The target is a metallophosphoesterase from Bacillus sp. MUM 116, or possibly one domain of it.

Target sequence: MMIDPNQIFEQSKDVIVSNMGQEKVMLSIANGRYYNLGELGGDIWELLCEPKTINQLISELLEVYDVDRVQCEQQVSTFLRHLFEEQLIKFS

Starting binder sequence: RKKRSAEELRAWLDRYPLAVSEAEPKSPEEKEYVKEMLRVLITRIRKIIAELKAKAGEDDAEQYAEIDNLERSLERLEARLEALEAQ

This is the structural model for those sequences.
């Protein structure tokens, strides 16, 4: 799935989140599944406490992480696609 | 400032499970990790249920439907944890 650069994403409401060390673990009430987002996935999740476009997310991550922008875009796009497919995030 | 390389991002994505609940743990270490995830989530859900019950009005059907959904989710997590502990 190609992500529209103007599309705004936000967290779904029916998600239970807890910290486990530096990682985030989650339960979706809608589908009954539980997930480990890891530390980076947890950081992305925290940034989505405010609805954002993919480019806003990437810009904020690059302020914290020393990584190549193009590879960051690929990885974040894939991760957001997974979250969207699991109904953990939605279009705003 | 956290430091992550392109290889770390790729490795993280390759290890990111779409849903942990769909996979059986493959090692004793993975099993203990999944048990800890379940304990953390169970504790969190119990707290949320208690908070919702403490403030729910008697006529709040949407709130009681939410509590019911959480209680069913809690039951499933508890059953899964019990099954893993019995192994």
């Amino acid at each position: 799935m190609m992500i529209d650069p103007n599309q705004i994403f936000e967290q779904s409401k029916d998600v239970i989140v807890s910290n486990m060390g530096q990682e985030k673990v989650m339960l979706s009430i809608a589908n009954g599944r539980y997930y480990n987002l890891g530390e980076l996935g947890g950081d992305i999740w925290e940034l989505l406490c405010e609805p954002k476009t993919i480019n806003q997310l990437i810009s904020e991550l690059l302020e914290v992480y020393d990584v190549d922008r193009v590879q960051c875009e690929q990885q974040v796009s894939t991760f957001l696609r997974h979250l969207f497919e699991e109904q953990l995030i939605k279009f705003s | 400032r956290k430091k992550r390389s392109a290889e770390e991002l790729r490795a993280w994505l390759d290890r990111y499970p779409l849903a942990v609940s769909e996979a059986e743990p493959k090692s004793p270490e993975e099993k203990e990790y999944v048990k800890e995830m379940l304990r953390v989530l169970i504790t969190r859900i119990r707290k949320i249920i208690a908070e919702l019950k403490a403030k729910a009005g008697e006529d709040d059907a949407e709130q009681y439907a939410e509590i019911d959904n959480l209680e069913r989710s809690l039951e499933r997590l508890e059953a899964r944890l019990e099954a893993l502990e019995a192994q």

Every structure and binding outcome here is computed, and none is measured in an experiment.

## Mutant 1

Replacing binder Val20 with Met and Leu38 with Phe is predicted to be harmful. Both new residues keep the old contacts: position 20 lies along target Tyr34, Tyr35 and Asn36, and position 38, in helix 2, rests on Tyr34. Binder Ser21, however, loses a backbone hydrogen bond to that tyrosine. The larger side chains may disturb the local fit.

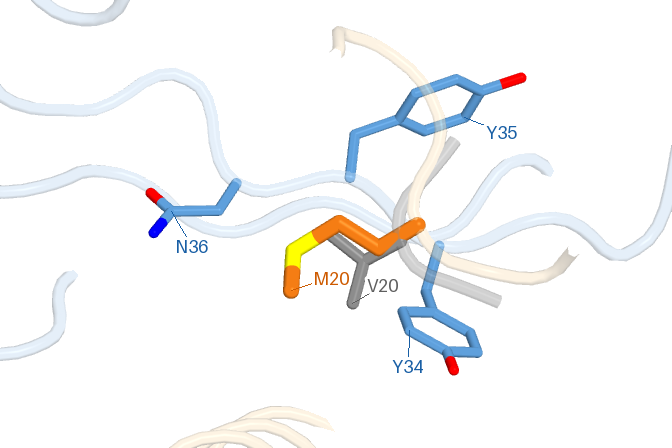
Val20 to Met beside target Tyr34, Tyr35 and Asn36, with the old side chain gray, the new one orange and the target blue. Only one of the repeated predictions is pictured each time, with dashes for its possible hydrogen bonds; the description keeps to bonds found in a majority of the models.

## Mutant 2

With binder Arg4 to Gln and Tyr16 to Asn, the mutant scores level with the parent sequence. Gln4 gives up a salt bridge to target Glu39 and only grazes Tyr65, while Asn16 loses the packing against target Leu37 and Phe79. These loop contacts appear dispensable, but with no gain the parent sequence stays.

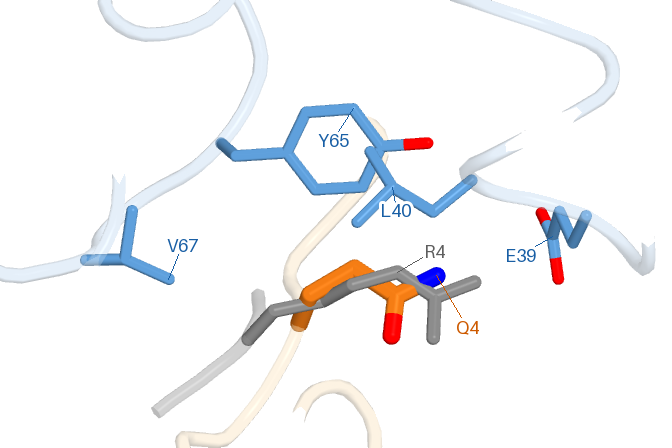
Arg4 to Gln near target Glu39, Leu40, Tyr65 and Val67.

## Mutant 3

The binder replacements Lys2 to Arg and Leu9 to Ile are predicted to be harmless. Although still positive, Arg2 does not keep the salt bridges to target Glu39 and Asp43. In helix 1, Ile9 stays against target Leu40 and trades Val67 for Gln75, so a similar hydrophobic side chain seems to serve. Neither is carried forward.

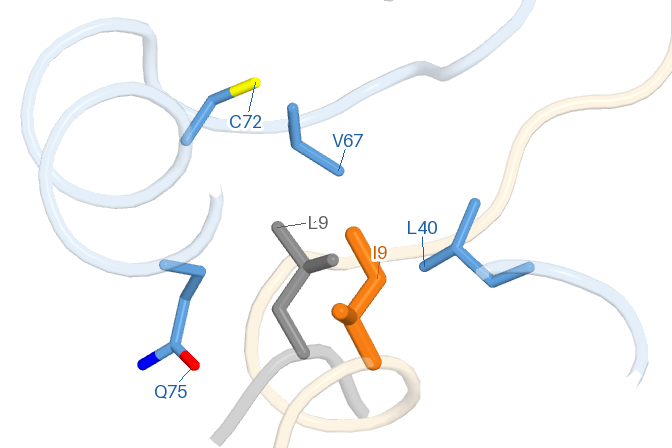
Leu9 to Ile among target Leu40, Val67, Cys72 and Gln75.

## Mutant 4

Binder Trp12 to Gln, paired with Leu70 to Asp, leaves the score about the same. Trp12 covers target Leu40, Gly41 and Phe79 and hydrogen bonds to the Leu37 backbone; Gln12 holds only Leu40, through packing and a bond to its backbone. In helix 3, Asp70 largely lets go of target Ile16 and Ile29. The contacts do not explain why these losses cost so little.

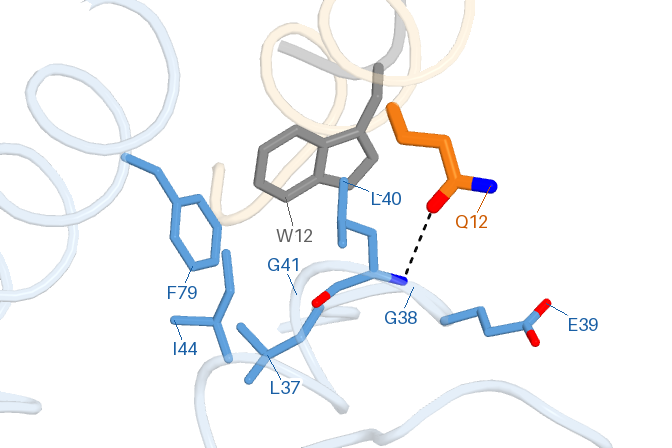
Trp12 to Gln beside target Leu37, Leu40, Gly41 and Phe79.

## Mutant 5

Changing binder Ser21 to Asn and Leu38 to Trp gives a mutant that is inferior by the score. Ser21 touches target Arg33 and hydrogen bonds to the backbone of Tyr34, whereas Asn21 merely leans on the tyrosine. Trp38 finds no new partner, and binder Met37 loses target Tyr35 and Asn36. As in mutant 1, crowding near Tyr34 is plausible, but the aromatic at 38 again comes with a second replacement.

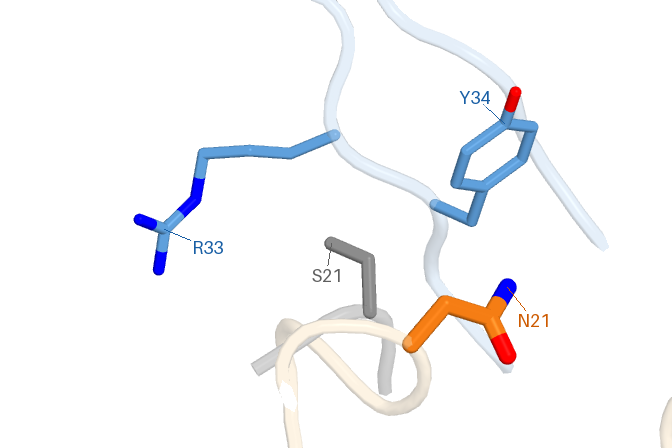
Ser21 to Asn next to target Arg33 and Tyr34.

## Mutant 6

Together, binder Arg4 to Leu and Leu13 to Gly are predicted to be helpful. Leu4 drops the salt bridge to target Glu39 but lies against both Tyr65 and Val67, a nonpolar patch that suits leucine. Gly13 gives up most of the contact with target Gln75. Binder Arg1 and Lys2 also gain a salt bridge and a backbone hydrogen bond, respectively, to target Asp66.

Since Gln4 brings no gain, hydrophobic packing is a likelier reason than removal of the charge, though Gly13 may contribute. This mutant becomes the parent sequence.

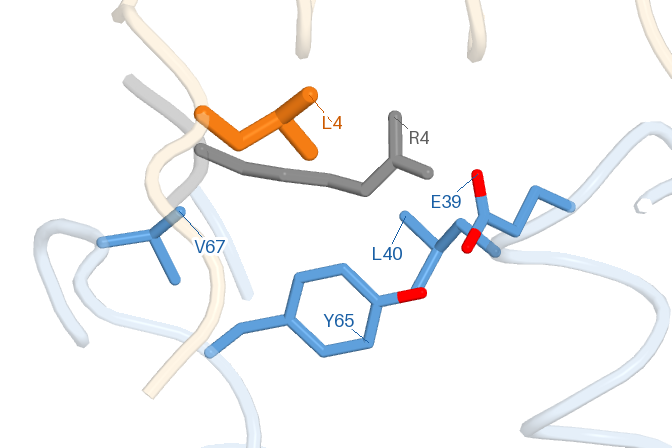
Arg4 to Leu near target Glu39, Leu40, Tyr65 and Val67.

## Mutant 7

The mutant carrying binder Arg1 to Val and Leu41 to Met scores below the new parent sequence. Val1 cannot form the salt bridge to target Asp66. In helix 2, Leu41 sits on target Val25, Met26, Leu27 and Tyr34; Met41 keeps the first three but exchanges Tyr34 for Ile16. Either the lost charge or a poorer fit on these strands could be responsible.

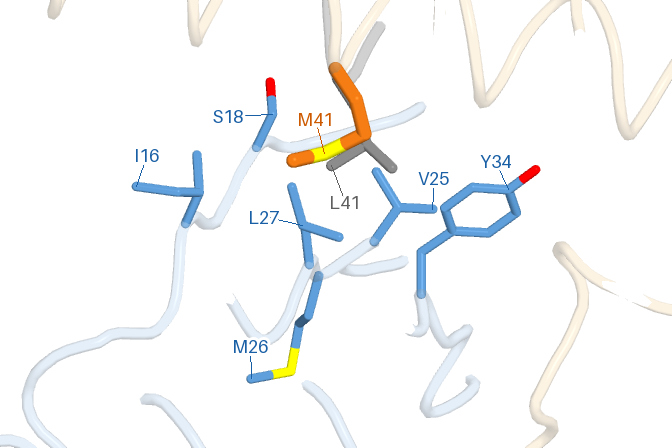
Leu41 to Met over target Ile16, Val25, Met26, Leu27 and Tyr34.

## Mutant 8

Binder Glu22 to Trp with Arg44 to Lys is predicted to be harmful. Position 22, in a loop, only brushes the target before and after, moving from Tyr34 to Gly32. Lys44 meets target Ile16 and Ser18 just as arginine does. An exposed tryptophan could be unfavorable, but the contacts offer no clear cause.

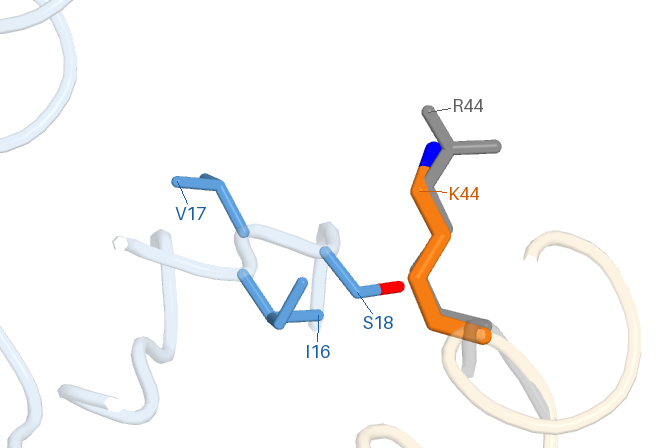
Arg44 to Lys against target Ile16, Val17 and Ser18.

## Mutant 9

Replacing binder Ile45 with Trp and Arg80 with Lys yields a mutant that is far inferior by the score. In helix 2, Ile45 touches target Ile16; Trp45 spreads onto Leu27 and Ile29 as well, while binder Leu70 loses Ile29. Position 80 hardly reaches target Tyr34 in either form. The bulky ring is the likelier cause, perhaps wedging the binder's helices out of place despite its added contacts.

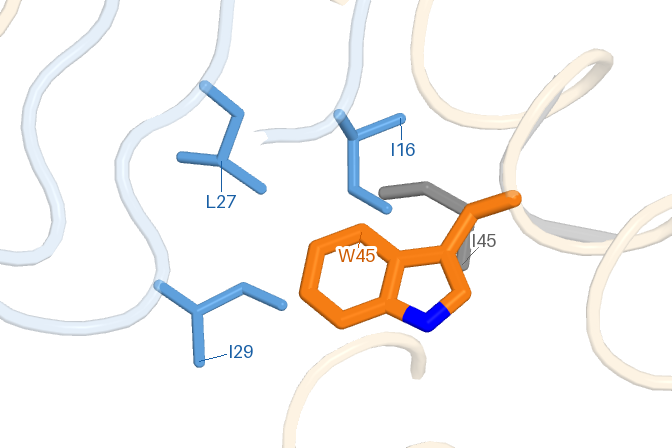
Trp replacing Ile45 beside target Ile16, Leu27 and Ile29.

## Mutant 10

The score barely moves when binder Arg10 becomes Ser and Pro17 becomes Val. Position 10 remains at the fringe of target Gln71 and Gln75. Pro17 rests on target Phe79, His82 and Leu83, while Val17 only skims His82. New backbone hydrogen bonds from binder Leu4 and Ser21 may offset that loss. The parent sequence is unchanged.

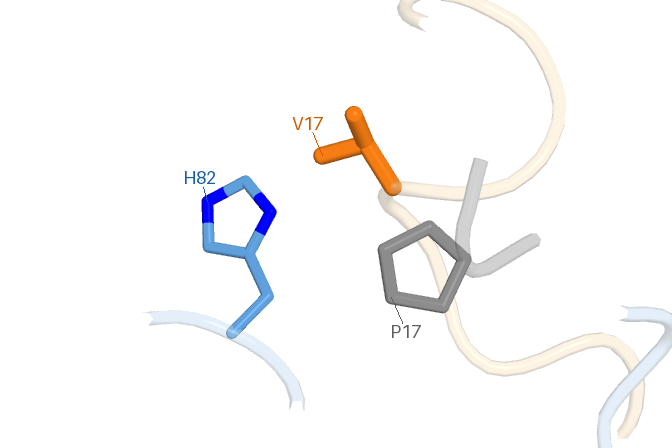
Pro17 to Val near target His82, with the old binder laid onto the new pose.

## Mutant 11

With binder Leu9 to Phe and Leu41 to Val, the mutant scores far below the parent sequence. Phe9 keeps target Val67, Gln71 and Gln75 and adds Leu40 and Cys72. The shorter Val41 retains only target Leu27, losing Val25, Met26 and Tyr34. Both mutants altered at 41 lose its contact with Tyr34 and score lower, suggesting that leucine fits best, although crowding by Phe9 cannot be excluded.

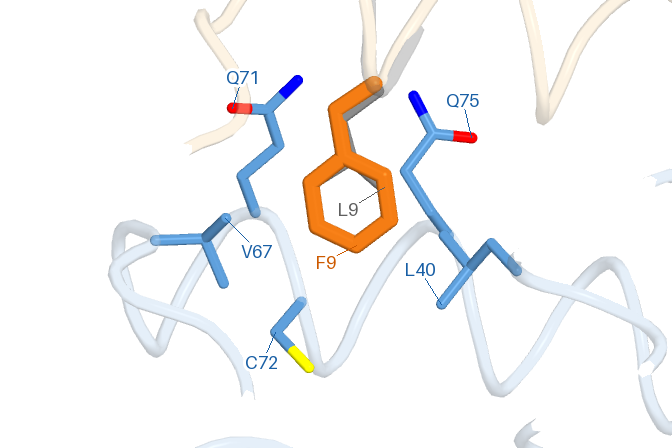
Leu9 to Phe among target Leu40, Val67, Gln71, Cys72 and Gln75.

## Mutant 12

Binder Lys2 to Gly and Pro17 to Met are predicted to be harmless as a pair. Gly2 loses the salt bridges to target Glu39 and Asp43 but keeps backbone hydrogen bonds to Val64 and Asp66, and binder Arg1 takes over Asp43. Met17 makes only glancing contact with target Thr78 and His82. Both positions again look tolerant, and neither replacement is kept.

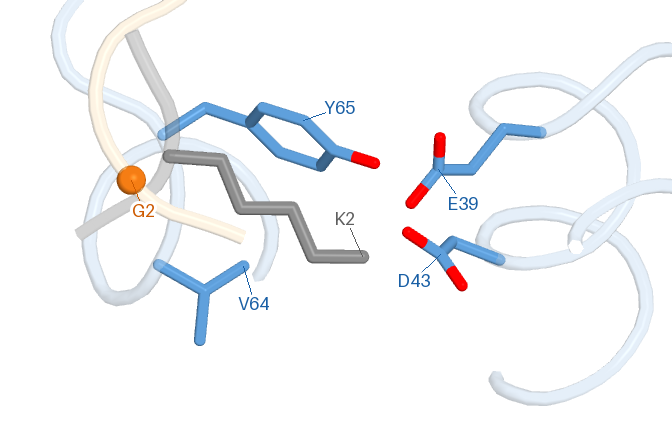
Lys2 to Gly near target Glu39, Asp43, Val64 and Tyr65.

## Mutant 13

Changing binder Ala6 to Val and Met37 to Pro leaves the mutant about even with the parent sequence. Val6 swaps a backbone hydrogen bond to target Gln71 for packing on Asp68 and Gln71. Pro37 keeps target Met20 and Val25, exchanging Tyr35 and Asn36 for Tyr34. Proline usually strains a helix, so this tolerance is surprising; the retained nonpolar contacts may account for it.

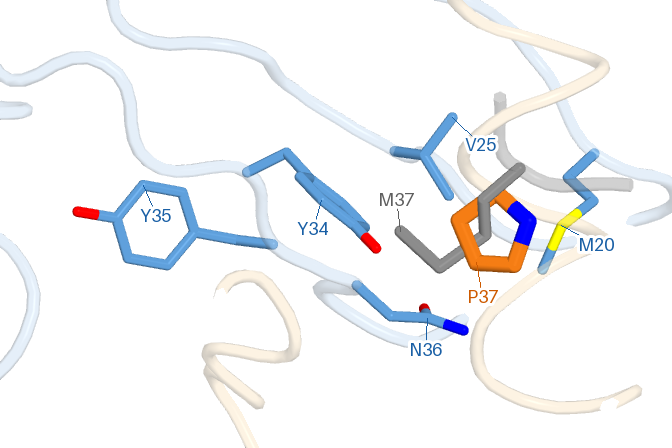
Met37 to Pro beside target Met20, Val25, Tyr34, Tyr35 and Asn36.

## Mutant 14

The mutant with binder Lys3 to Ser and Val34 to Glu is superior by the score. Position 3 just grazes target Asp66 either way. In helix 2, Val34 has no stable contact, but the longer Glu34 reaches target Tyr34, packing against it and forming a hydrogen bond. A carboxylate is a natural partner for a tyrosine hydroxyl.

Binder Ser21 also regains its hydrogen bonds to the target Tyr34 backbone. Glu34 is the likelier contributor, though it is not tested alone. Both replacements enter the parent sequence.

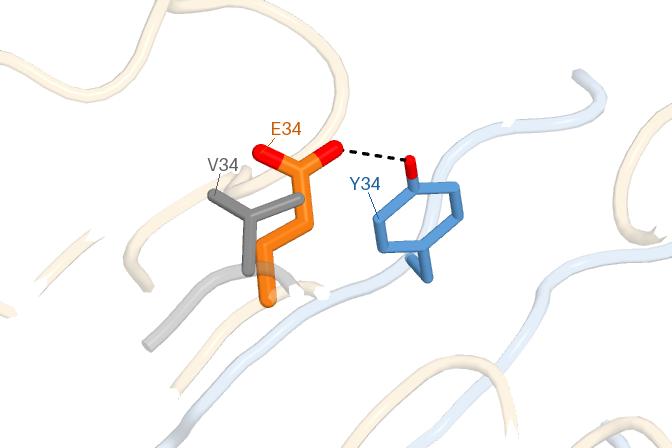
Val34 to Glu beside target Tyr34.

## Mutant 15

Binder Tyr16 to Glu and Ser73 to Tyr are together predicted to be harmful. Glu16 abandons target Asn36, Leu37 and Gly38. In helix 3, Tyr73 turns a marginal contact into packing on target Leu27, Ile29 and Gly32, with a hydrogen bond to the Ile29 backbone. Asn16 is tolerated in mutant 2, so losing the ring seems an insufficient explanation; the new negative charge or the bulk at 73 may matter more.

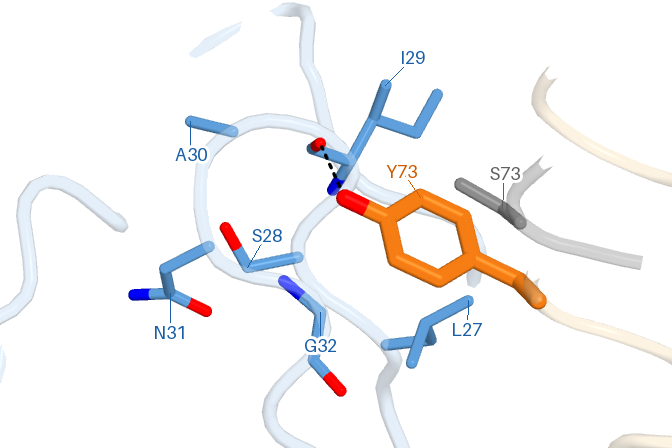
Ser73 to Tyr near target Leu27, Ile29 and Gly32.

## Mutant 16

Replacing binder Ala11 with Asp and Arg15 with Leu is predicted to be harmless. Neither helix 1 position holds the target beforehand, and afterward Asp11 only brushes target Gln75. Their place outside the interface probably explains the unchanged score, and neither replacement is kept.

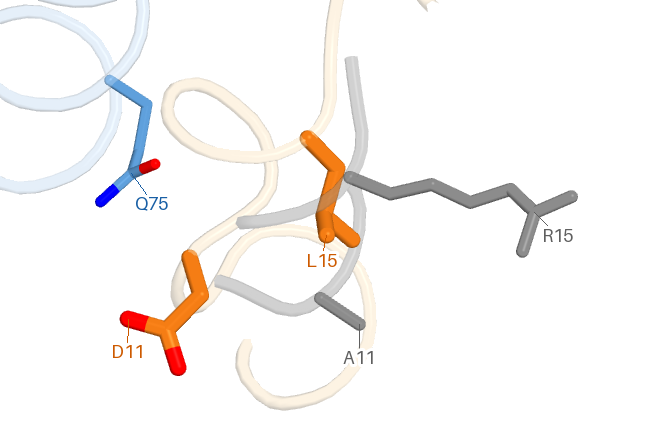
Ala11 to Asp and Arg15 to Leu near target Gln75, with the old binder laid onto the new pose.

## What the target wants

The best design is mutant 14, which carries Arg4 to Leu, Leu13 to Gly, Lys3 to Ser and Val34 to Glu. It scores far above the starting binder, and its interface is predicted with confidence.

Final binder sequence: RKSLSAEELRAWGDRYPLAVSEAEPKSPEEKEYEKEMLRVLITRIRKIIAELKAKAGEDDAEQYAEIDNLERSLERLEARLEALEAQ

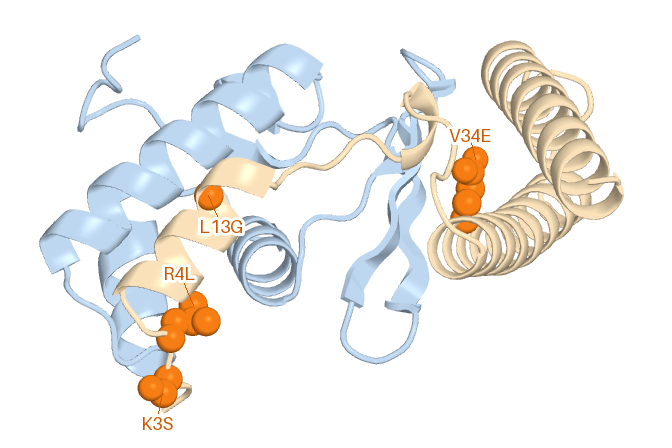
The whole final complex, with the target pale blue, the binder pale orange and side chains that differ from the start as orange spheres.

The predictions favor medium-sized hydrophobic side chains on helix 2, notably binder Leu38, Leu41 and Ile45, against the target strands bearing Ile16, Val25, Leu27 and Tyr34. Around target Tyr34, they favor backbone pairing through binder Val20 and a small Ser21, plus a hydrogen-bonding partner such as Glu34. At the binder's N-terminus, they favor a nonpolar residue at 4 against target Tyr65 and Val67, and possibly a positive charge at 1 near Asp66.

Binder positions 2, 12, 17, 37 and 70 touch the target but tolerate the replacements tried. Because all replacements come in pairs, single-position lessons remain inferences. With that caution, the predictions argue against lengthening or shortening Leu41, and against large aromatics at binder positions 38, 45 and perhaps 73, even where they add contacts.